# Editing an antibody Fv against the microcephalin BRCT domain

The target is the BRCT domain of human microcephalin: MAAPILKDVVAYVEVWSSNGTENYSKTFTTQLVDMGAKVSKTFNKQVTHVIFKDGYQSTWDKAQKRGVKLVSVLWVEKCRTAGAHIDESLFPA

The starting Fv, with heavy and light chains each numbered sequentially: VH: QVQLVQSGAEVKKPGSSVKVSCKASGYTFFKYDISWVRQAPGQGLEYLGIIYILEGETNYNEKFKGRVTITADKSTSTAYMELSSLRSEDTAVYYCARDGAGGDGSSYLLDVWGQGTMVTVSS VL: DVVMTQSPLSLPVTLGQPASISCRSSQSLLDDDDDNLLYWFQQRPGQSPRRLIYKGTNLDSGVPDRFSGSGSGTDFTLKISRVEAEDVGVYYCMQSIQLPYTFGQGTKLEIK

Folding the sequences together gives this model.
Amino acid sequence: MAAPILKDVVAYVEVWSSNGTENYSKTFTTQLVDMGAKVSKTFNKQVTHVIFKDGYQSTWDKAQKRGVKLVSVLWVEKCRTAGAHIDESLFPA
Amino acid sequence: QVQLVQSGAEVKKPGSSVKVSCKASGYTFFKYDISWVRQAPGQGLEYLGIIYILEGETNYNEKFKGRVTITADKSTSTAYMELSSLRSEDTAVYYCARDGAGGDGSSYLLDVWGQGTMVTVSS
Amino acid sequence: DVVMTQSPLSLPVTLGQPASISCRSSQSLLDDDDDNLLYWFQQRPGQSPRRLIYKGTNLDSGVPDRFSGSGSGTDFTLKISRVEAEDVGVYYCMQSIQLPYTFGQGTKLEIK
Repeated sequence: MAAPILKDVVAYVEVWSSNGTENYSKTFTTQLVDMGAKVSKTFNKQVTHVIFKDGYQSTWDKAQKRGVKLVSVLWVEKCRTAGAHIDESLFPA
Repeated sequence: QVQLVQSGAEVKKPGSSVKVSCKASGYTFFKYDISWVRQAPGQGLEYLGIIYILEGETNYNEKFKGRVTITADKSTSTAYMELSSLRSEDTAVYYCARDGAGGDGSSYLLDVWGQGTMVTVSS
Repeated sequence: DVVMTQSPLSLPVTLGQPASISCRSSQSLLDDDDDNLLYWFQQRPGQSPRRLIYKGTNLDSGVPDRFSGSGSGTDFTLKISRVEAEDVGVYYCMQSIQLPYTFGQGTKLEIK
């Protein structure tokens, strides 16, 4: 079991292929949970982080409005490889 | 520019079906949704349903349950609405309109409308 | 379904005078972000509807600033400060707090 480096993270994941045909959200959900994050199936008020690639425009807009951490998939990878909670501002969506 | 262009007018007999197309341009089609609204002559606006294009799910007004089918083709940026078992009461102009995903108050909700498709149902 | 009630249904107005349209919902239209999920549409004769106002008070791009929206919860108002000939048409309010979206009956604005 990996150290719980993301234990205070409540994530909403919306990661799709550039043409909108493949849903990659489950892969990143697994990685986040392995690092101790909770992953919400809905974008509710408990969500602290949105992991986003090529998803709905409304998801992006809502994340900006609520001021949650809107991060790329690279943030997840850097947290995993470093074994540490990486600064979200280095990897914006 | 964002645009929705619908197929042409249709004249149908009772009991048949109609399928109206709605082609989108000027934006990334699958990042938004499409809703359908109709208006009978001299009457107000009536909501039919929505397709959530990215995930492919639909929600239909229960009034039309079992008769309405909404689909989308991401490769052609085109949405379709099919209404079956047509009645004279279904005579109306049918509109498609762009929608934002979810009902959480997106600023894209019904912000762009097609030109409308007149469907006339008569014996 | 949420019931949307407009008044008046017919609104004859003298050019240059103000106009006001009321819309009342059968339940609150406030969402979790305190936005009022209420929209105003204009339909000119022979045209598709056009969105004027989203989320109660936000004026769409290209809509003249003589249009304004106000209200909260269950009571909403669309105002035109000085009616122009081009404002003739039918005005609809609509809610998006739940599906199906529902519209008011429409208010026909005409020049007397």

All structures and binding outcomes here come from computational prediction, not from measurement.

## Heavy K31R

Can arginine stand in for heavy Lys31 in CDR-H1? Predicted affinity falls. The lysine forms a salt bridge with target Asp54 and a backbone hydrogen bond with target Gln57. Arginine keeps the charge, but this variant cannot be placed reliably on the target, so the cause is unclear.

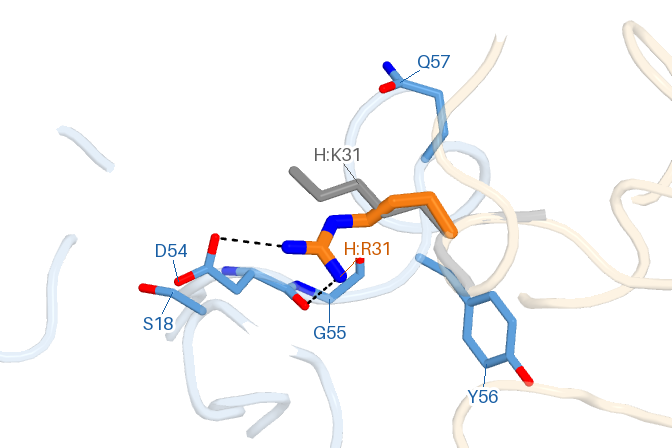
Heavy K31R near target Asp54 and Gln57, with the old side chain gray, the new one orange and target residues blue. Here and below, any dashes link polar atoms that lie close in one sampled model; the description keeps to bonds found in a majority of the models.

## Heavy F30R + L54R

What if arginines replace heavy Phe30 in CDR-H1 and heavy Leu54 in CDR-H2? Predicted affinity falls sharply. The phenylalanine rests against target Asn19 and Gly20, while the leucine nestles among target Trp16, Gly20, Gly55 and Tyr56. That partly aromatic patch may suit a charge poorly, though no dependable structure emerges to show it.

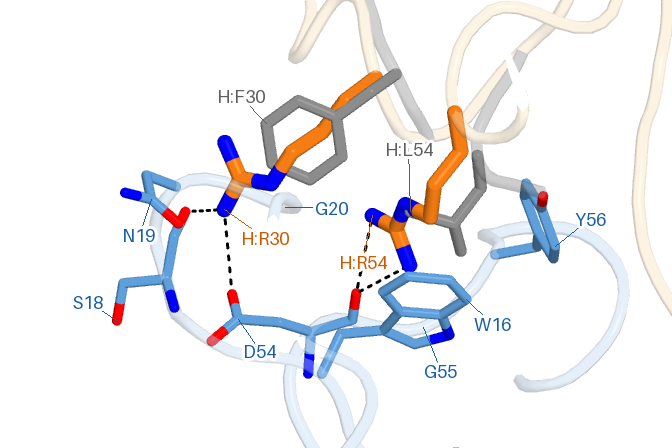
Heavy F30R + L54R beside target Trp16, Asn19, Gly20 and Tyr56.

## Heavy F30S + E55F

How does serine at heavy 30 fare alongside phenylalanine at heavy 55 in CDR-H2? The pair brings a large fall in predicted affinity. Serine removes the ring lying against target Asn19 and Gly20, and phenylalanine cannot reproduce heavy Glu55's hydrogen bond to target Tyr56. Either loss could matter, but the new arrangement is uncertain.

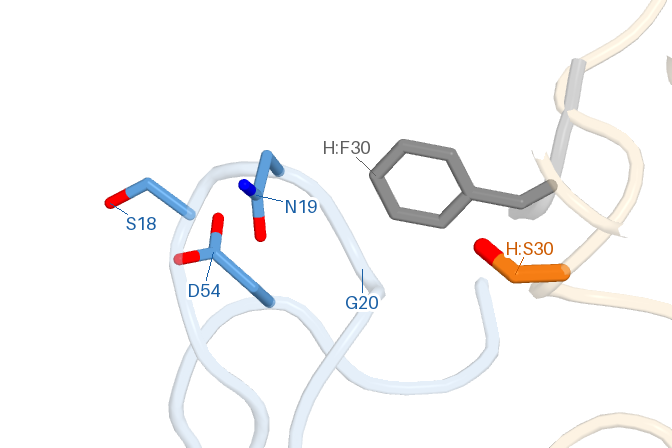
Heavy F30S beside target Asn19 and Gly20.

## Heavy A101T

What does threonine do in place of heavy Ala101 in CDR-H3? Predicted affinity stays about level, and the edit is set aside. Alanine only grazes target Ser58, whereas threonine hydrogen-bonds to it and touches target Tyr56. Light Asp33 also gains a salt bridge to target Lys62, but lost hydrogen bonds to target Tyr56 and Lys45 may cancel these gains.

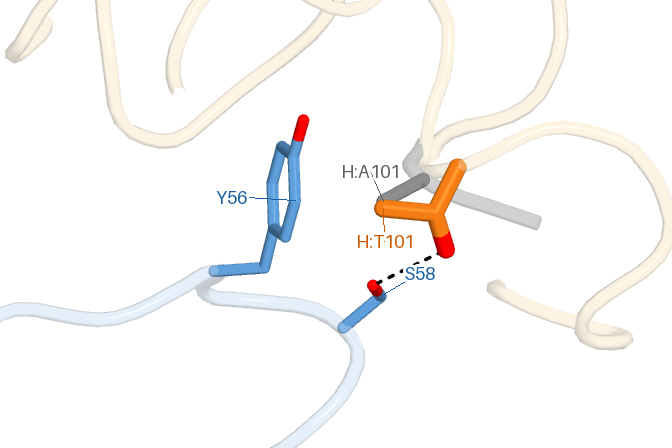
Heavy A101T with target Tyr56 and Ser58.

## Light D32Q

How does swapping light Asp32 in CDR-L1 for glutamine play out? It lowers predicted affinity. Both residues lie against target Lys45 and make a backbone hydrogen bond with it, so direct contacts offer no explanation. Removing a negative charge beside a lysine plausibly weakens their attraction.

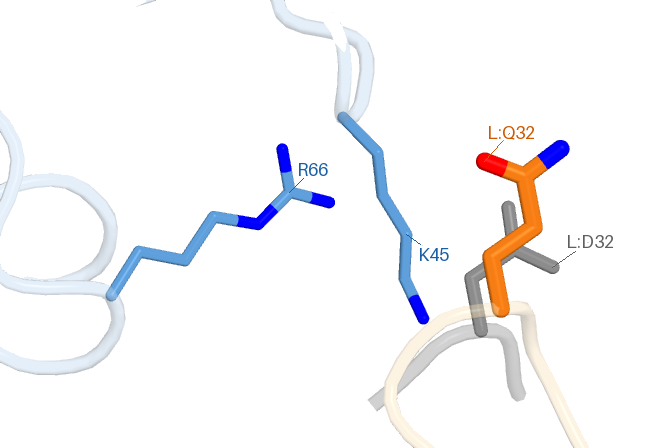
Light D32Q near target Lys45 and Arg66.

## Heavy L109V

Does shortening heavy Leu109 in CDR-H3 to valine matter? Predicted affinity rises, and this variant replaces the starting design as the reference. Neither residue touches the target consistently. The smaller, beta-branched side chain may influence how the loop sits, but that is conjecture.

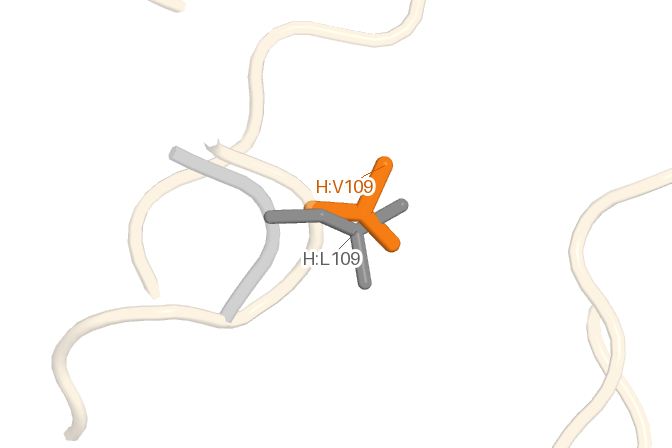
Heavy L109V, with no target residue near enough to draw.

## Heavy L54F + Y108H

What happens with phenylalanine at heavy 54 and histidine at heavy 108 in CDR-H3? Predicted affinity falls steeply. In the reference, heavy Tyr108 lies against target Gln57 and Asp61, hydrogen-bonding to the latter. Histidine has less reach, and phenylalanine may crowd the leucine's niche by target Trp16. Without a trustworthy structure, both ideas remain guesses.

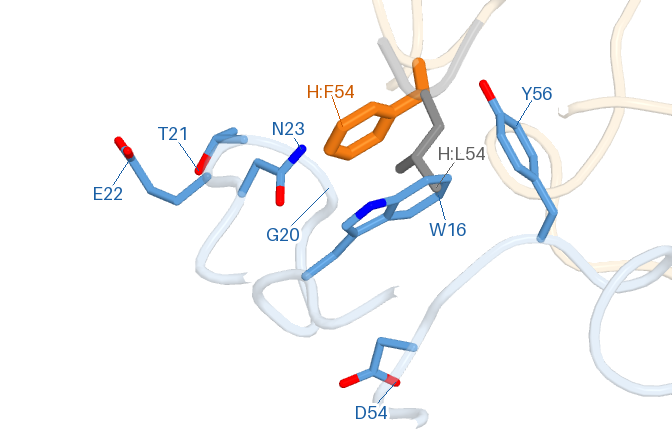
Heavy L54F among target Trp16, Gly20 and Tyr56.

## Heavy Y108Q

Can glutamine do the job of heavy Tyr108? The result is a large fall in predicted affinity. Glutamine still hydrogen-bonds to target Asp61, but leans on target Ser58 instead of covering target Gln57 and Asp61. This suggests that the ring's broad contact matters beyond the hydrogen bond.

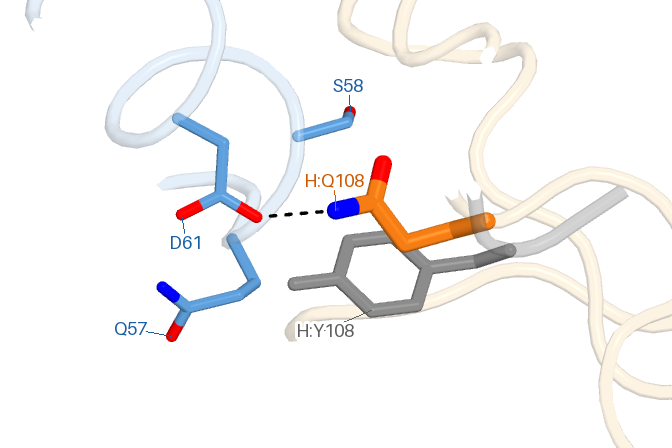
Heavy Y108Q with target Gln57, Ser58 and Asp61.

## Heavy F30R + K31R

What about arginines at both heavy 30 and 31? Predicted affinity hardly moves, so the reference stands. Both form salt bridges with target Asp54, which heavy Lys31 does not do in the current reference. Heavy Arg30 also hydrogen-bonds to the backbone of target Ser18 but gives up contact with target Gly20. The polar gains may balance the lost packing.

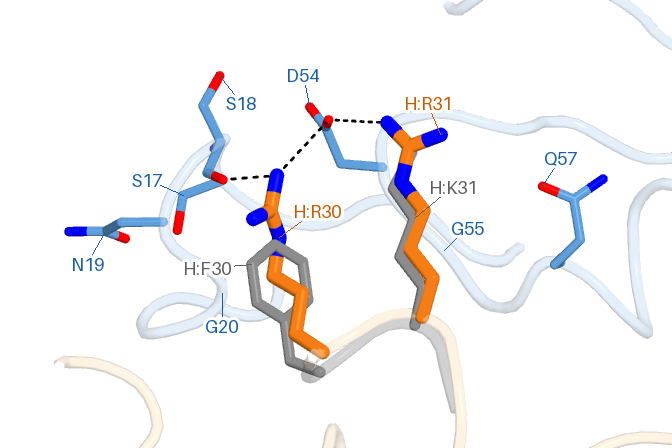
Heavy F30R + K31R near target Ser18, Asn19 and Asp54.

## Heavy K31Q

How does neutral glutamine compare with heavy Lys31? Predicted affinity falls. The backbone hydrogen bond to target Gln57 survives, but heavy Asp33 and heavy Leu54 lose their hydrogen bonds to target Tyr56. Those shifts, or the missing charge near target Asp54, could contribute.

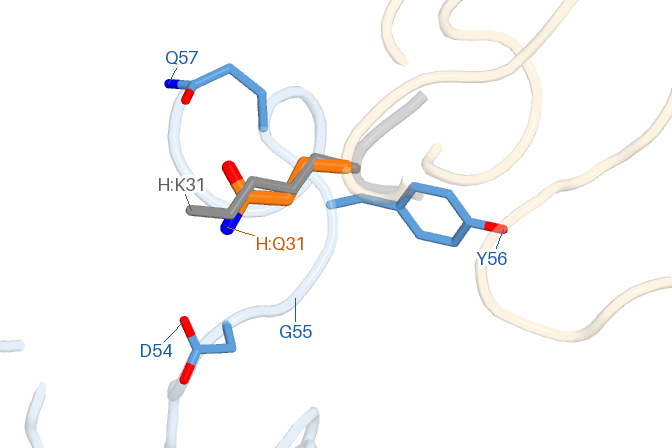
Heavy K31Q beside target Asp54, Tyr56 and Gln57.

## Heavy K31W + E55I

What comes of tryptophan at heavy 31 with isoleucine at heavy 55? Predicted affinity is essentially unchanged, and neither edit is kept. Tryptophan lies against target Asp54 and preserves the backbone bond to target Gln57. Isoleucine still touches target Trp16 but loses the glutamate's contacts with target Tyr56. A positive charge at heavy 31 thus seems dispensable, at least in this pairing.

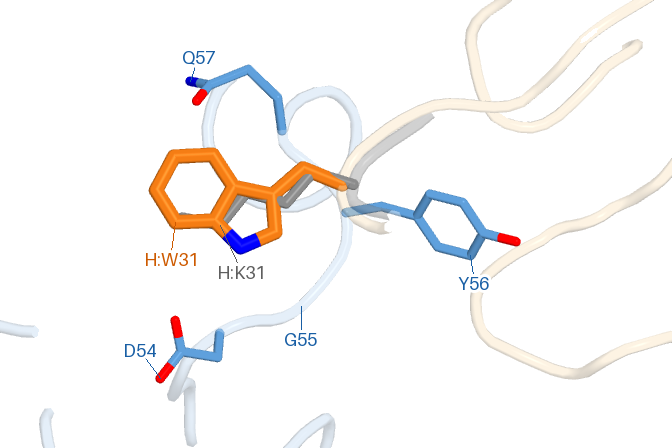
Heavy K31W beside target Asp54 and Gln57.

## Heavy L54R + light L59D

Where does arginine at heavy 54 lead when joined by aspartate at light 59 in CDR-L2? Predicted affinity falls far below the reference, and the complex cannot be modelled with confidence. Light Leu59 has no regular contact with the target, so suspicion rests on disturbing heavy Leu54's fit against target Trp16 and Tyr56, although neither edit is tested alone.

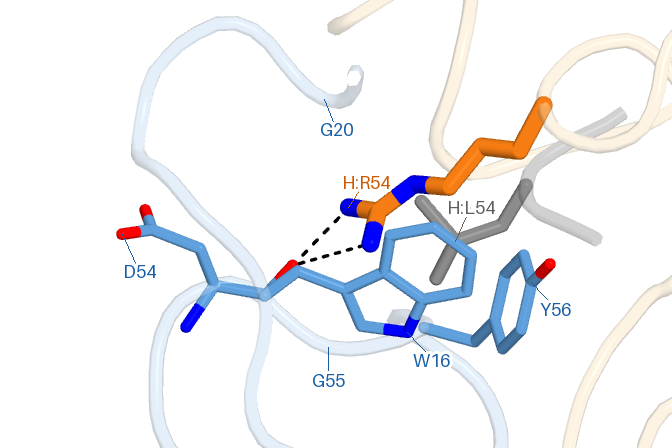
Heavy L54R among target Trp16, Gly20 and Tyr56.

## Heavy Y52M + light D32E

How do methionine at heavy 52 in CDR-H2 and glutamate at light 32 fare together? Predicted affinity rises, and both edits enter the reference. Light Glu32 keeps the contacts with target Lys45 and adds a salt bridge to target Arg66, probably through its longer reach. Heavy Met52, like the tyrosine before it, only brushes target Tyr56. The bridge is an appealing explanation, but the credit belongs to the pair.

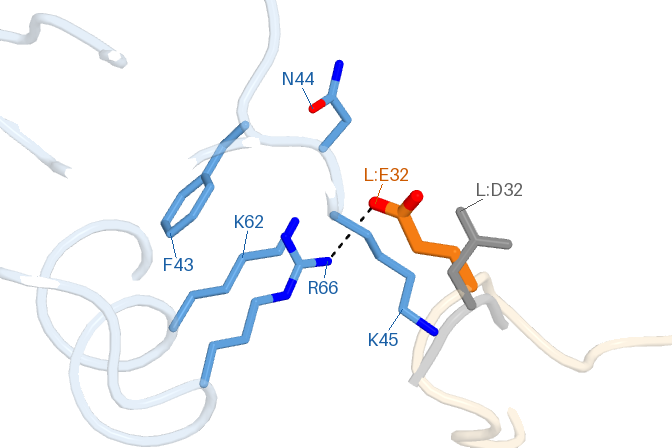
Light D32E with target Lys45 and Arg66.

## Heavy G56E

What does glutamate do in place of heavy Gly56 in CDR-H2? Predicted affinity falls. Neither residue steadily touches the target. Elsewhere, heavy Asp33 lets go of target Tyr56 and heavy Glu55 of target Trp16, while heavy Asp104 gains a salt bridge to target Lys65. The loop may rely on glycine's backbone freedom.

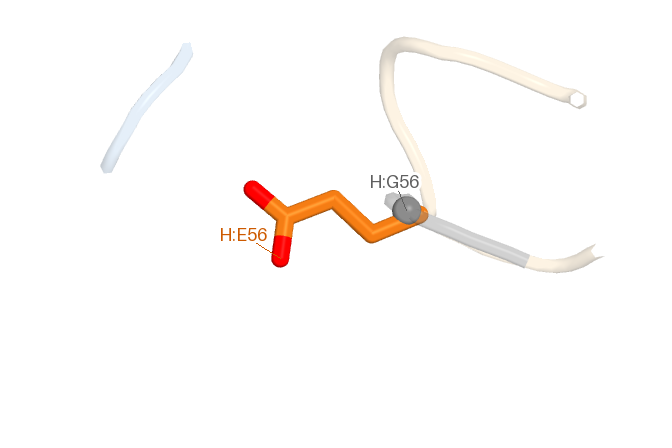
Heavy G56E, with no target residue close enough to show.

## Heavy D104G + light Y101R

What follows from glycine at heavy 104 in CDR-H3 and arginine at light 101 in CDR-L3? Predicted affinity rises, and both are carried forward. Heavy Asp104's hydrogen bond to target Ser58 disappears, and the glycine merely skims target Lys62. New backbone hydrogen bonds link heavy Gly100 to target Ser58 and heavy Glu55 to target Tyr56, although heavy Asp33 and Ala101 lose contact with that tyrosine. Light 101 has no steady target contact before or after. The loops may be resettling in response to either edit.

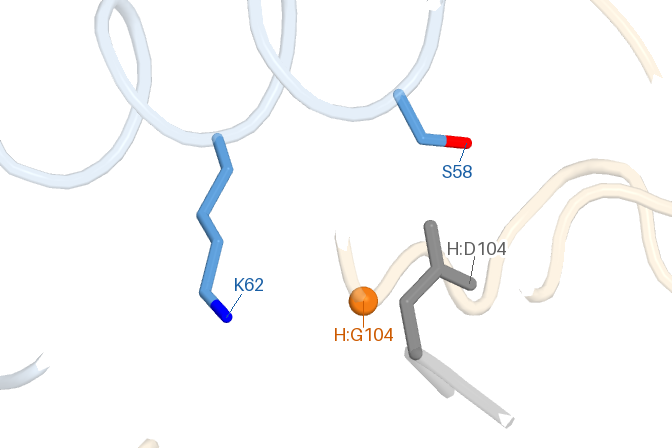
Heavy D104G near target Ser58 and Lys62.

## Heavy Y52M + D104G + L109V with light D32E + Y101R

The best design carries these five edits. Its predicted affinity is far above that of the start, and its interface is modelled with confidence.

Its sequence is: VH: QVQLVQSGAEVKKPGSSVKVSCKASGYTFFKYDISWVRQAPGQGLEYLGIIMILEGETNYNEKFKGRVTITADKSTSTAYMELSSLRSEDTAVYYCARDGAGGGGSSYVLDVWGQGTMVTVSS VL: DVVMTQSPLSLPVTLGQPASISCRSSQSLLDEDDDNLLYWFQQRPGQSPRRLIYKGTNLDSGVPDRFSGSGSGTDFTLKISRVEAEDVGVYYCMQSIQLPRTFGQGTKLEIK

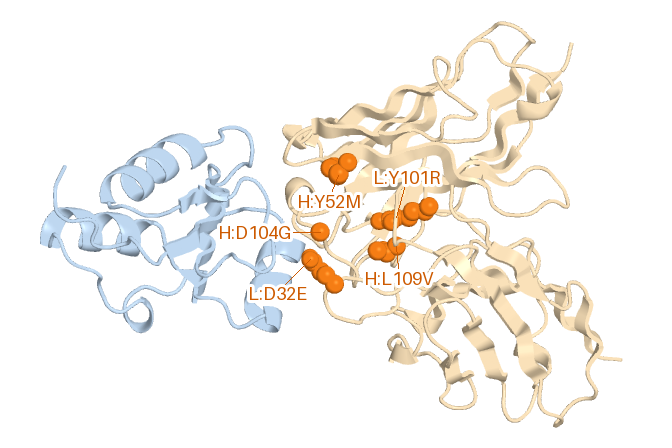
The final complex, with the target pale blue, the binder pale orange and the changed side chains as orange spheres.

## What this target wants

The predictions favor keeping a medium-sized aliphatic residue, leucine, at heavy 54 against target Trp16 and Tyr56, with heavy Glu55 hydrogen-bonding alongside. At heavy 108 they favor tyrosine, which offers target Gln57 and Asp61 a ring as well as a hydroxyl. In CDR-H1, heavy Phe30 covers target Asn19 and Gly20, and heavy Lys31 pairs with target Asp54, though some paired replacements do about as well.

The target's basic patch of Lys45, Lys65 and Arg66 is matched by acidic residues at light 32, 33 and 35, with glutamate at light 32 reaching the arginine. Smaller CDR-H3 residues also feature: valine at heavy 109 and, as part of a pair, glycine at heavy 104.

The predictions argue against glutamine at heavy 108 or light 32, a lone arginine or glutamine edit at heavy 31, and glutamate at heavy 56. Arginine or phenylalanine at heavy 54 also looks risky, although that evidence comes only from paired edits.